Side-chain substitutions in an antibody Fv directed at ribosomal protein bS16

The surface that the Fv covered on cyanobacterial small ribosomal subunit protein bS16 comprised a basic loop, a largely hydrophobic patch between strands and a helix, and part of the C-terminal tail. All structures and binding outcomes described here were computed, not measured.

Target sequence: MVKIRLKRLGAKRNPIYRIIVIDSREKREGKAILELGFYNPKKKELKFDKAKALEWIKTGAQPSETVQYLIDNSSDEGILIKKAETTEKKLSKKAKAKLEAEKKETAEVTA

Starting Fv: VH: QVQLQQPGAELVKPGASVKMSCKASGYNFRDYYITWVKQRPGQGLEWIGDIFAFDGMGNYNEKFKSKATLTVDTSSSTAYMQLRSLTSEDSAVYYCARDLGGISYPEIILAYWGQGTSVTVSS VL: DIVLTQSPVSLAVSLGQRATISCRASESLYSDGDNYLYWYQQKPGQAPKLLIYRASNLASGIPARFSGSGSRTDFTLTIHPVEADDVATYYCQQGLSIPATFGGGTKLEIK

Backbone model:
Amino acid sequence: MVKIRLKRLGAKRNPIYRIIVIDSREKREGKAILELGFYNPKKKELKFDKAKALEWIKTGAQPSETVQYLIDNSSDEGILIKKAETTEKKLSKKAKAKLEAEKKETAEVTA
Amino acid sequence: QVQLQQPGAELVKPGASVKMSCKASGYNFRDYYITWVKQRPGQGLEWIGDIFAFDGMGNYNEKFKSKATLTVDTSSSTAYMQLRSLTSEDSAVYYCARDLGGISYPEIILAYWGQGTSVTVSS
Amino acid sequence: DIVLTQSPVSLAVSLGQRATISCRASESLYSDGDNYLYWYQQKPGQAPKLLIYRASNLASGIPARFSGSGSRTDFTLTIHPVEADDVATYYCQQGLSIPATFGGGTKLEIK
């Protein structure tokens, strides 16, 4: 059985994930069939070959719940669809730029 | 608004277990850690552990590894803590908190807190 | 574990005067250009509230009469001028290493 799952890397409280295609009979994480991309949840940075992932699923590969979440919340190009963009029609570009400038100073803490 | 809802009180017997909830709203639950903190009456604060809602993986204070189990349910945006083998020393208020998060912050900073669950262990 | 020692355990300050609370860490909290020391206010019957992050940065919505200073192992929270609303217990917390640890608290009263 072929699966698409996340391989967790990075430090405690700063995980980074590789999105991998793997045969579930493999004993070692290092024996991935294919590496599709990566996800950094703290940076909200997703980049993967979504077209390839969908091709594997079409031929019977089983994505984990978490991989399915990333598929469902990404563009066709494998880029994360951010919540701000989903609801951003009301938020001006000036307000967005101001929010980016305030990130260093804890403004996000209480907003 | 970021909000964390906890039940107000739990009355339990010695030796039993209790599982308490922390219902999150106002943000993307999967993007942040939930941290649990203990405060005995009239005393300070102890960090129990945390859990990343995305993958359900967490870190525990060694002092609490045999006492607490942290879980999440992403479909309901709820974190849970189960305390086992309860004694009178477990009588305390238990808070859940969300860290600040963000791209450049590998640190533990508790920006948003629930109101706490008061656990009373009595015979 | 990093031990945080707060002093004094309690203090009484007249309205309009300066309150000074000390926090000393058993190990340096300085890493990568920042000091990972945080201050919280807790009023009776309430959850703690973040006041200061990374030693000296005011959290959003916190009055400017609160300030933090210090570096490495020695940190200070200053409240000036003290107001009636400031009656609370104050805690320092380190967020550099797991487990996160808290100081024993300092109770502020108005005399």

Numbering is sequential along each chain. The prefixes H: and L: mark the heavy and light chains, and unprefixed residues belong to the target. Initially, H:Phe54 lay against Leu6, Tyr17, Tyr39, Thr66, Tyr69 and Leu70. H:Asp55 formed a salt bridge with Arg8, while H:Asp50 and H:Asp99 paired with Arg13 in the basic loop. Each step was made on, and compared with, the best design so far, termed the template.

1. H:L100S and H:I108G shortened CDR-H3 side chains. H:Leu100 had no persistent target contact, whereas H:Ile108 rested against Arg13. With these substitutions, the binder was predicted to hold the target far less firmly. It could not be placed reliably; lost packing around Arg13 or a more flexible loop may have been responsible.

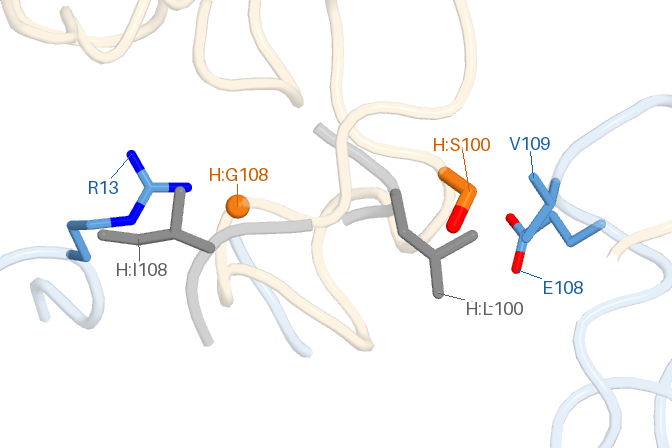
H:L100S and H:I108G laid onto the template pose near Arg13, Glu108 and Val109, with old side chains gray, new ones orange and target residues blue. Dashes in these pictures mark polar contacts in a single prediction; some don't hold up in repeat predictions, and the text doesn't count them.

2. H:P106V and H:A111Q also lay in CDR-H3, where H:Pro106 grazed Arg13 and Lys42 and H:Ala111 made no lasting contact. Against the template, the pair was predicted to leave a poorer binder. No dependable pose emerged. Proline restricts the backbone, so its removal may have loosened the loop, although the glutamine could equally have contributed.

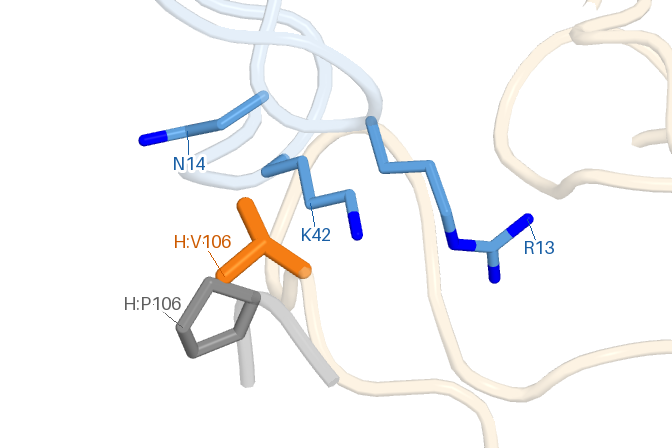
H:P106V laid onto the template pose beside Arg13, Asn14 and Lys42.

3. H:D50M and H:I108Y altered the salt bridge from CDR-H2 to Arg13 and the isoleucine packed against that arginine. Modelled binding moved sharply downward, and the pose was uncertain. Methionine cannot balance a positive charge, and tyrosine may have crowded the site, but their effects were not separated.

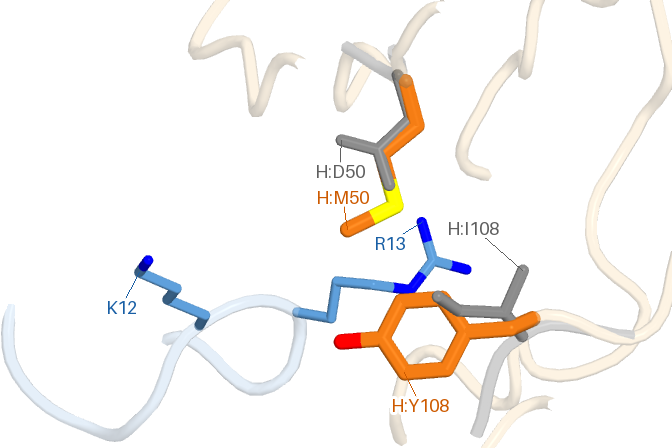
H:D50M and H:I108Y laid onto the template pose beside Lys12 and Arg13.

4. H:D31L in CDR-H1 and L:S60I in CDR-L2 replaced polar residues that brushed Lys44 and Ala107, respectively. The binder ended up with much worse predicted binding and no well-defined pose. Such marginal contacts explained little, though leucine forfeited any attraction to the lysine.

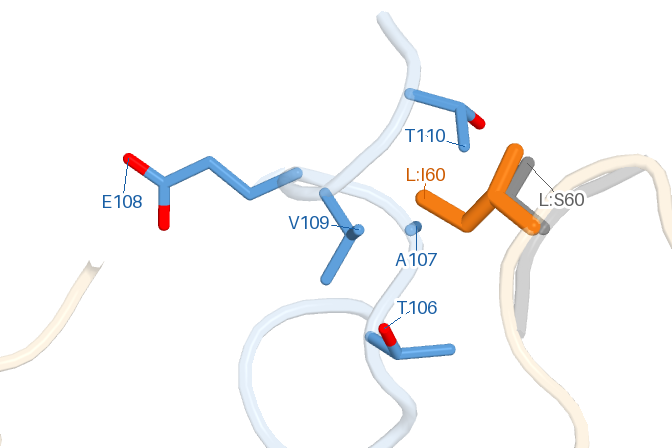
L:S60I laid onto the template pose near target residues Thr106 to Thr110.

5. L:I98A trimmed a CDR-L3 residue that lay against Lys12 and Arg13. The model expected binding to fall, and it could not position the variant with confidence. A methyl group was probably too short to cover the aliphatic stems of these basic side chains.

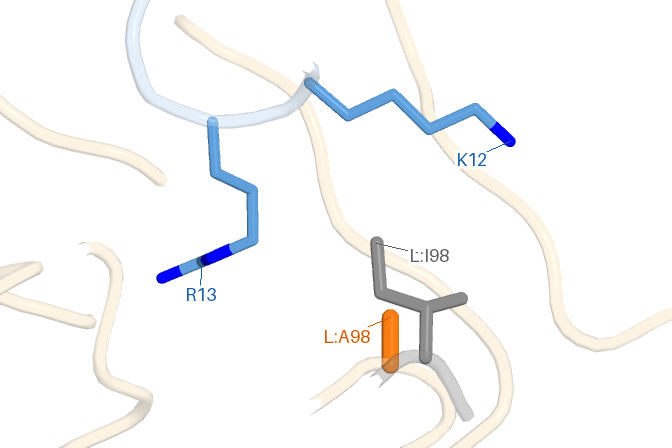
L:I98A beside Lys12 and Arg13.

6. L:I98V shortened the same isoleucine, with its contacts to Lys12 and Arg13, by one carbon. The binder was predicted to hold the target about as firmly as before. Valine kept the packing against Arg13 but not Lys12, suggesting that the arginine contact mattered more. The starting design remained the template.

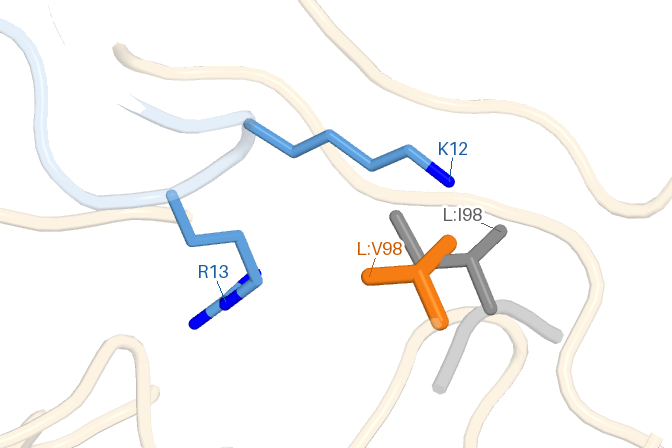
L:I98V beside Lys12 and Arg13.

7. H:N59D placed a negative charge in CDR-H2, where the asparagine only skirted Lys12 and Arg13. The substitution was predicted to make a better binder and was carried forward. The aspartate remained peripheral, but the pose shifted and H:Glu107 gained a backbone hydrogen bond to Arg13. Longer-range attraction to the basic loop was a plausible cause.

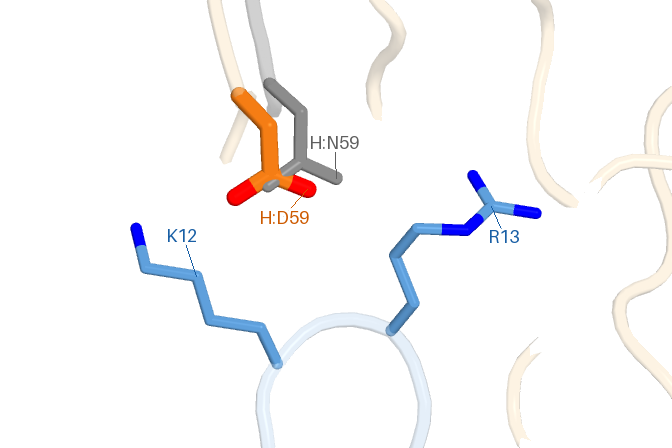
H:N59D near Lys12 and Arg13.

8. L:I98L exchanged the isoleucine, which in this template packed against Arg13 alone, for its isomer. Predicted binding moved upward, and the variant became the template. In a shifted pose, leucine met both Lys12 and Arg13. Taken with alanine and valine, this suggested that the site needed some hydrophobic bulk, best branched farther from the backbone.

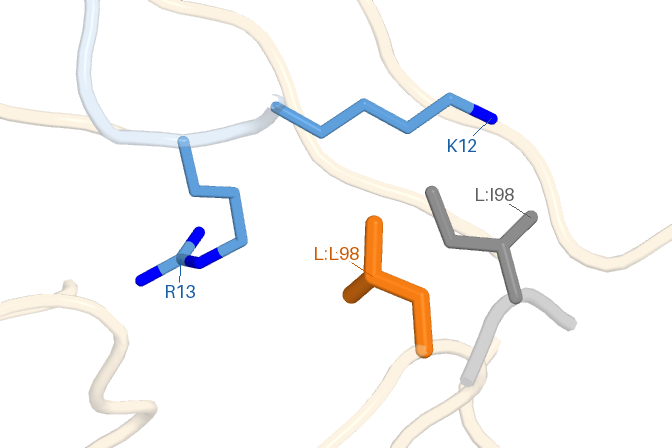
L:I98L beside Lys12 and Arg13.

9. H:G101P and H:Y105H changed CDR-H3, where the glycine had no regular contact and the tyrosine lay against Arg13, Asn14 and Lys42. The binder ended up binding better in the prediction, and both substitutions were retained. As the pose shifted, H:His105 packed against Ala11 and Asn14 and hydrogen-bonded to the Lys12 backbone. H:Pro101 settled against Glu88, which also gained a hydrogen bond from H:Tyr32 and a salt bridge from H:Arg98. A stiffer loop and a smaller polar ring may both have helped, but neither was introduced alone.

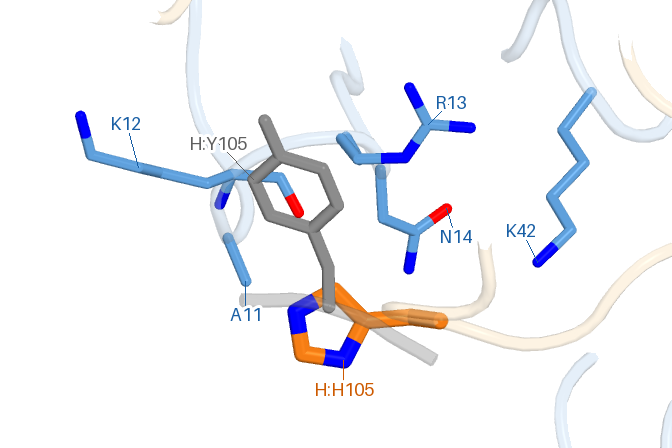
H:Y105H among Ala11, Lys12, Arg13, Asn14 and Lys42.

10. H:G102M and L:G33E added side chains to CDR-H3 and CDR-L1. H:Gly102 had lightly touched Leu91 and Leu99, and the backbone of L:Gly33 hydrogen-bonded to Lys94. The model expected binding to fall steeply. In the altered pose, the methionine met Lys42 and the glutamate found no steady partner. H:Thr74 gained a hydrogen bond to Glu65, but H:Tyr32, H:Arg98 and H:Pro101 all lost Glu88. Either glycine may have allowed a close approach that a side chain obstructed.

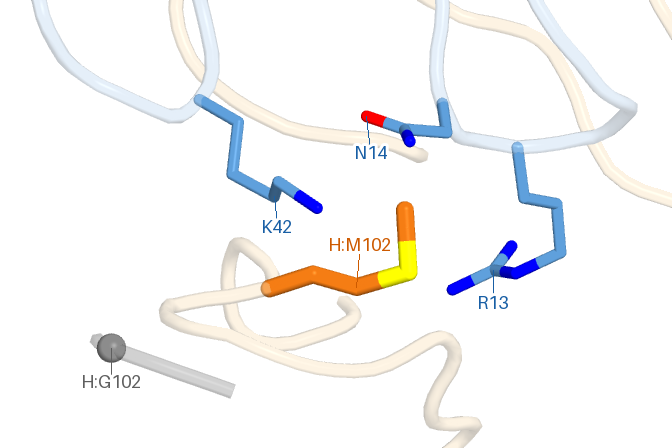
H:G102M near Arg13, Asn14 and Lys42, with the old binder laid onto the new pose.

11. H:D31H and L:D34N removed acidic groups from CDR-H1 and CDR-L1. H:Asp31 had formed a salt bridge with Lys44, and L:Asp34 with Lys94 and Lys98. The binder was predicted to hold the target much less firmly. The histidine merely grazed Tyr39, Lys44 and Tyr69, the asparagine made no stable contact, and the shifted pose separated H:Tyr32 and H:Pro101 from Glu88. Lost charge pairing was the likely cause, though it could not be assigned to one site.

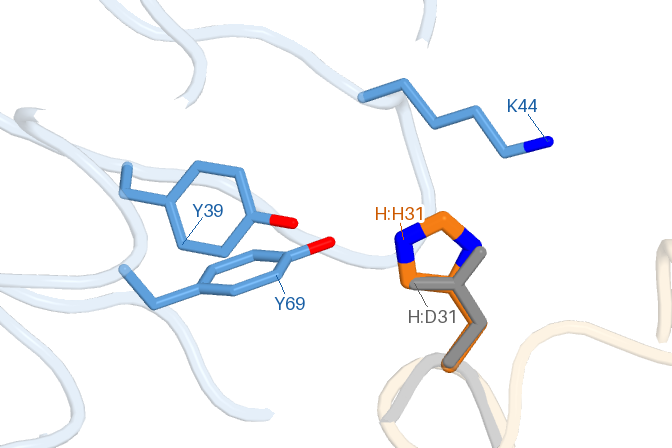
H:D31H near Tyr39, Lys44 and Tyr69, with the old binder laid onto the new pose.

12. H:R30G deleted a CDR-H1 side chain that lay against Tyr69. Relative to the template, it was predicted to leave a poorer binder. Glycine no longer reached the target, implying that the arginine usefully covered the aromatic ring at the edge of the hydrophobic patch.

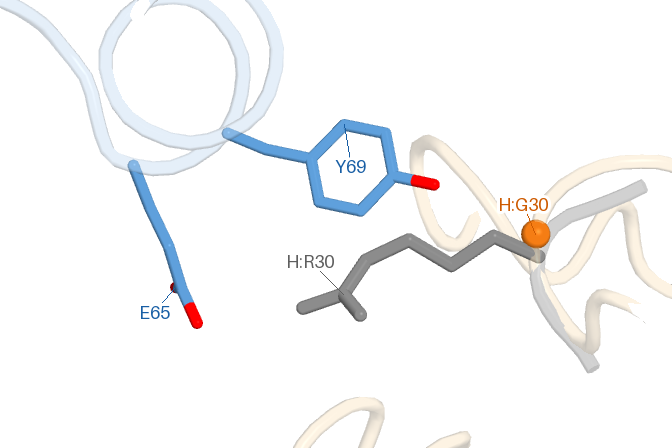
H:R30G near Glu65 and Tyr69.

13. H:A111I enlarged a CDR-H3 residue in slight contact with Lys89. Computed binding moved far downward. The pose changed, leaving the isoleucine just touching Thr106. H:Thr74 bonded to Glu65 and H:Pro106 packed against Arg13, but H:Tyr32, H:Arg98 and H:Pro101 parted from Glu88. The extra bulk probably displaced this stretch of the target.

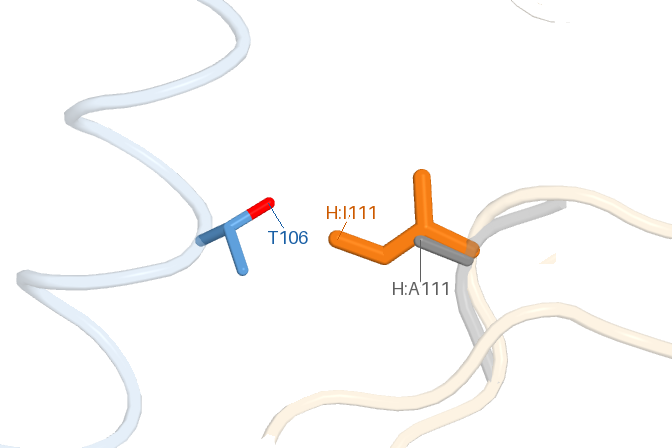
H:A111I near Thr106, with the old binder laid onto the new pose.

14. H:H105F replaced the histidine that packed against Ala11 and Asn14 and bonded to the Lys12 backbone. The binder ended up with far worse predicted binding. Phenylalanine only brushed Lys42, and the Glu88 contacts again disappeared as the pose moved. Since the earlier tyrosine had also lacked the backbone bond, the site appeared to prefer a compact ring with hydrogen-bonding nitrogens.

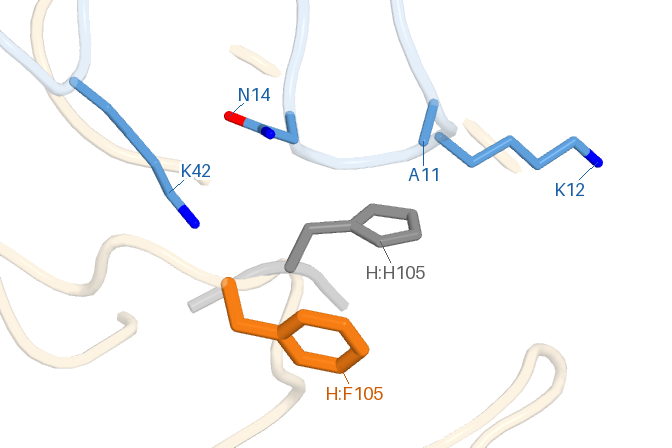
H:H105F near Ala11, Lys12, Asn14 and Lys42.

15. H:Y32V removed the CDR-H1 phenol that hydrogen-bonded to Glu88. The model expected binding to fall markedly and offered no trustworthy pose. Valine has neither the reach nor the hydroxyl for this bond, and loss of the ring may also have disturbed the loop.

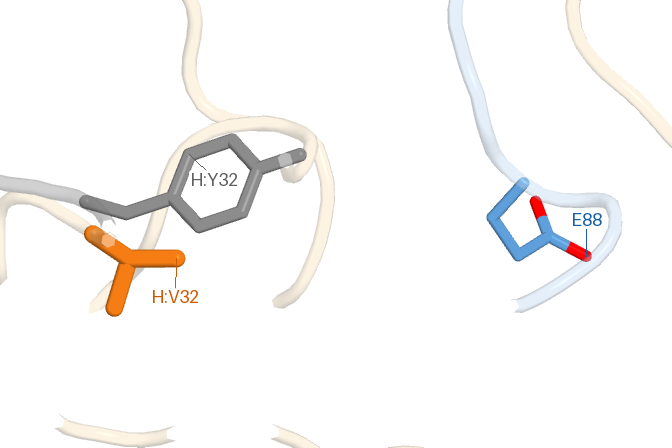
H:Y32V near Glu88.

The best design was that of step 9, carrying H:N59D, H:G101P, H:Y105H and L:I98L. It was predicted to bind far better than the starting Fv, although its interface was modelled with only moderate confidence.

Final Fv: VH: QVQLQQPGAELVKPGASVKMSCKASGYNFRDYYITWVKQRPGQGLEWIGDIFAFDGMGDYNEKFKSKATLTVDTSSSTAYMQLRSLTSEDSAVYYCARDLPGISHPEIILAYWGQGTSVTVSS VL: DIVLTQSPVSLAVSLGQRATISCRASESLYSDGDNYLYWYQQKPGQAPKLLIYRASNLASGIPARFSGSGSRTDFTLTIHPVEADDVATYYCQQGLSLPATFGGGTKLEIK

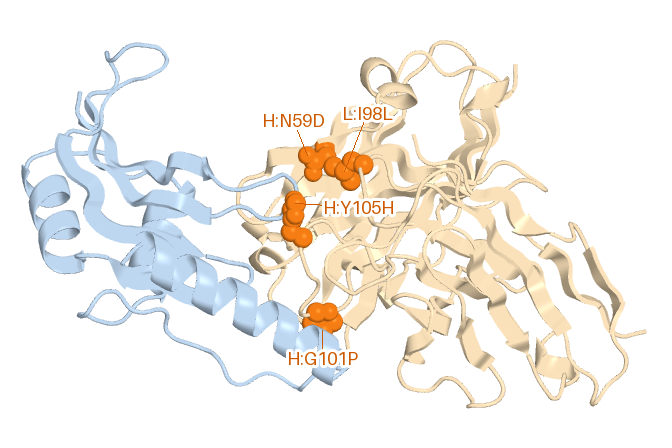
The final complex, with the target pale blue, the binder pale orange and side chains differing from the start as orange spheres.

Overall, the predictions favored acidic and hydrophobic groups together around Lys12 and Arg13: aspartates at H:50, H:59 and H:99, isoleucine at H:108 and leucine at L:98, with histidine at H:105 reaching the loop backbone. They also favored H:Tyr32, H:Arg98 and H:Pro101 at Glu88, a long side chain at H:30 over Tyr69, and aspartates at H:31 and L:34 facing lysines. Several of these preferences rested on paired substitutions. H:Phe52, H:Phe54 and H:Asp55 engaged the hydrophobic patch and Arg8 in both the starting and final designs, but, like H:Arg98 and H:Asp99, were never varied. The predictions argued against neutralizing the acidic contacts, truncating H:Arg30, H:Tyr32 or L:98, placing phenylalanine at H:105, and adding bulk at H:111 or at H:102 and L:33 together.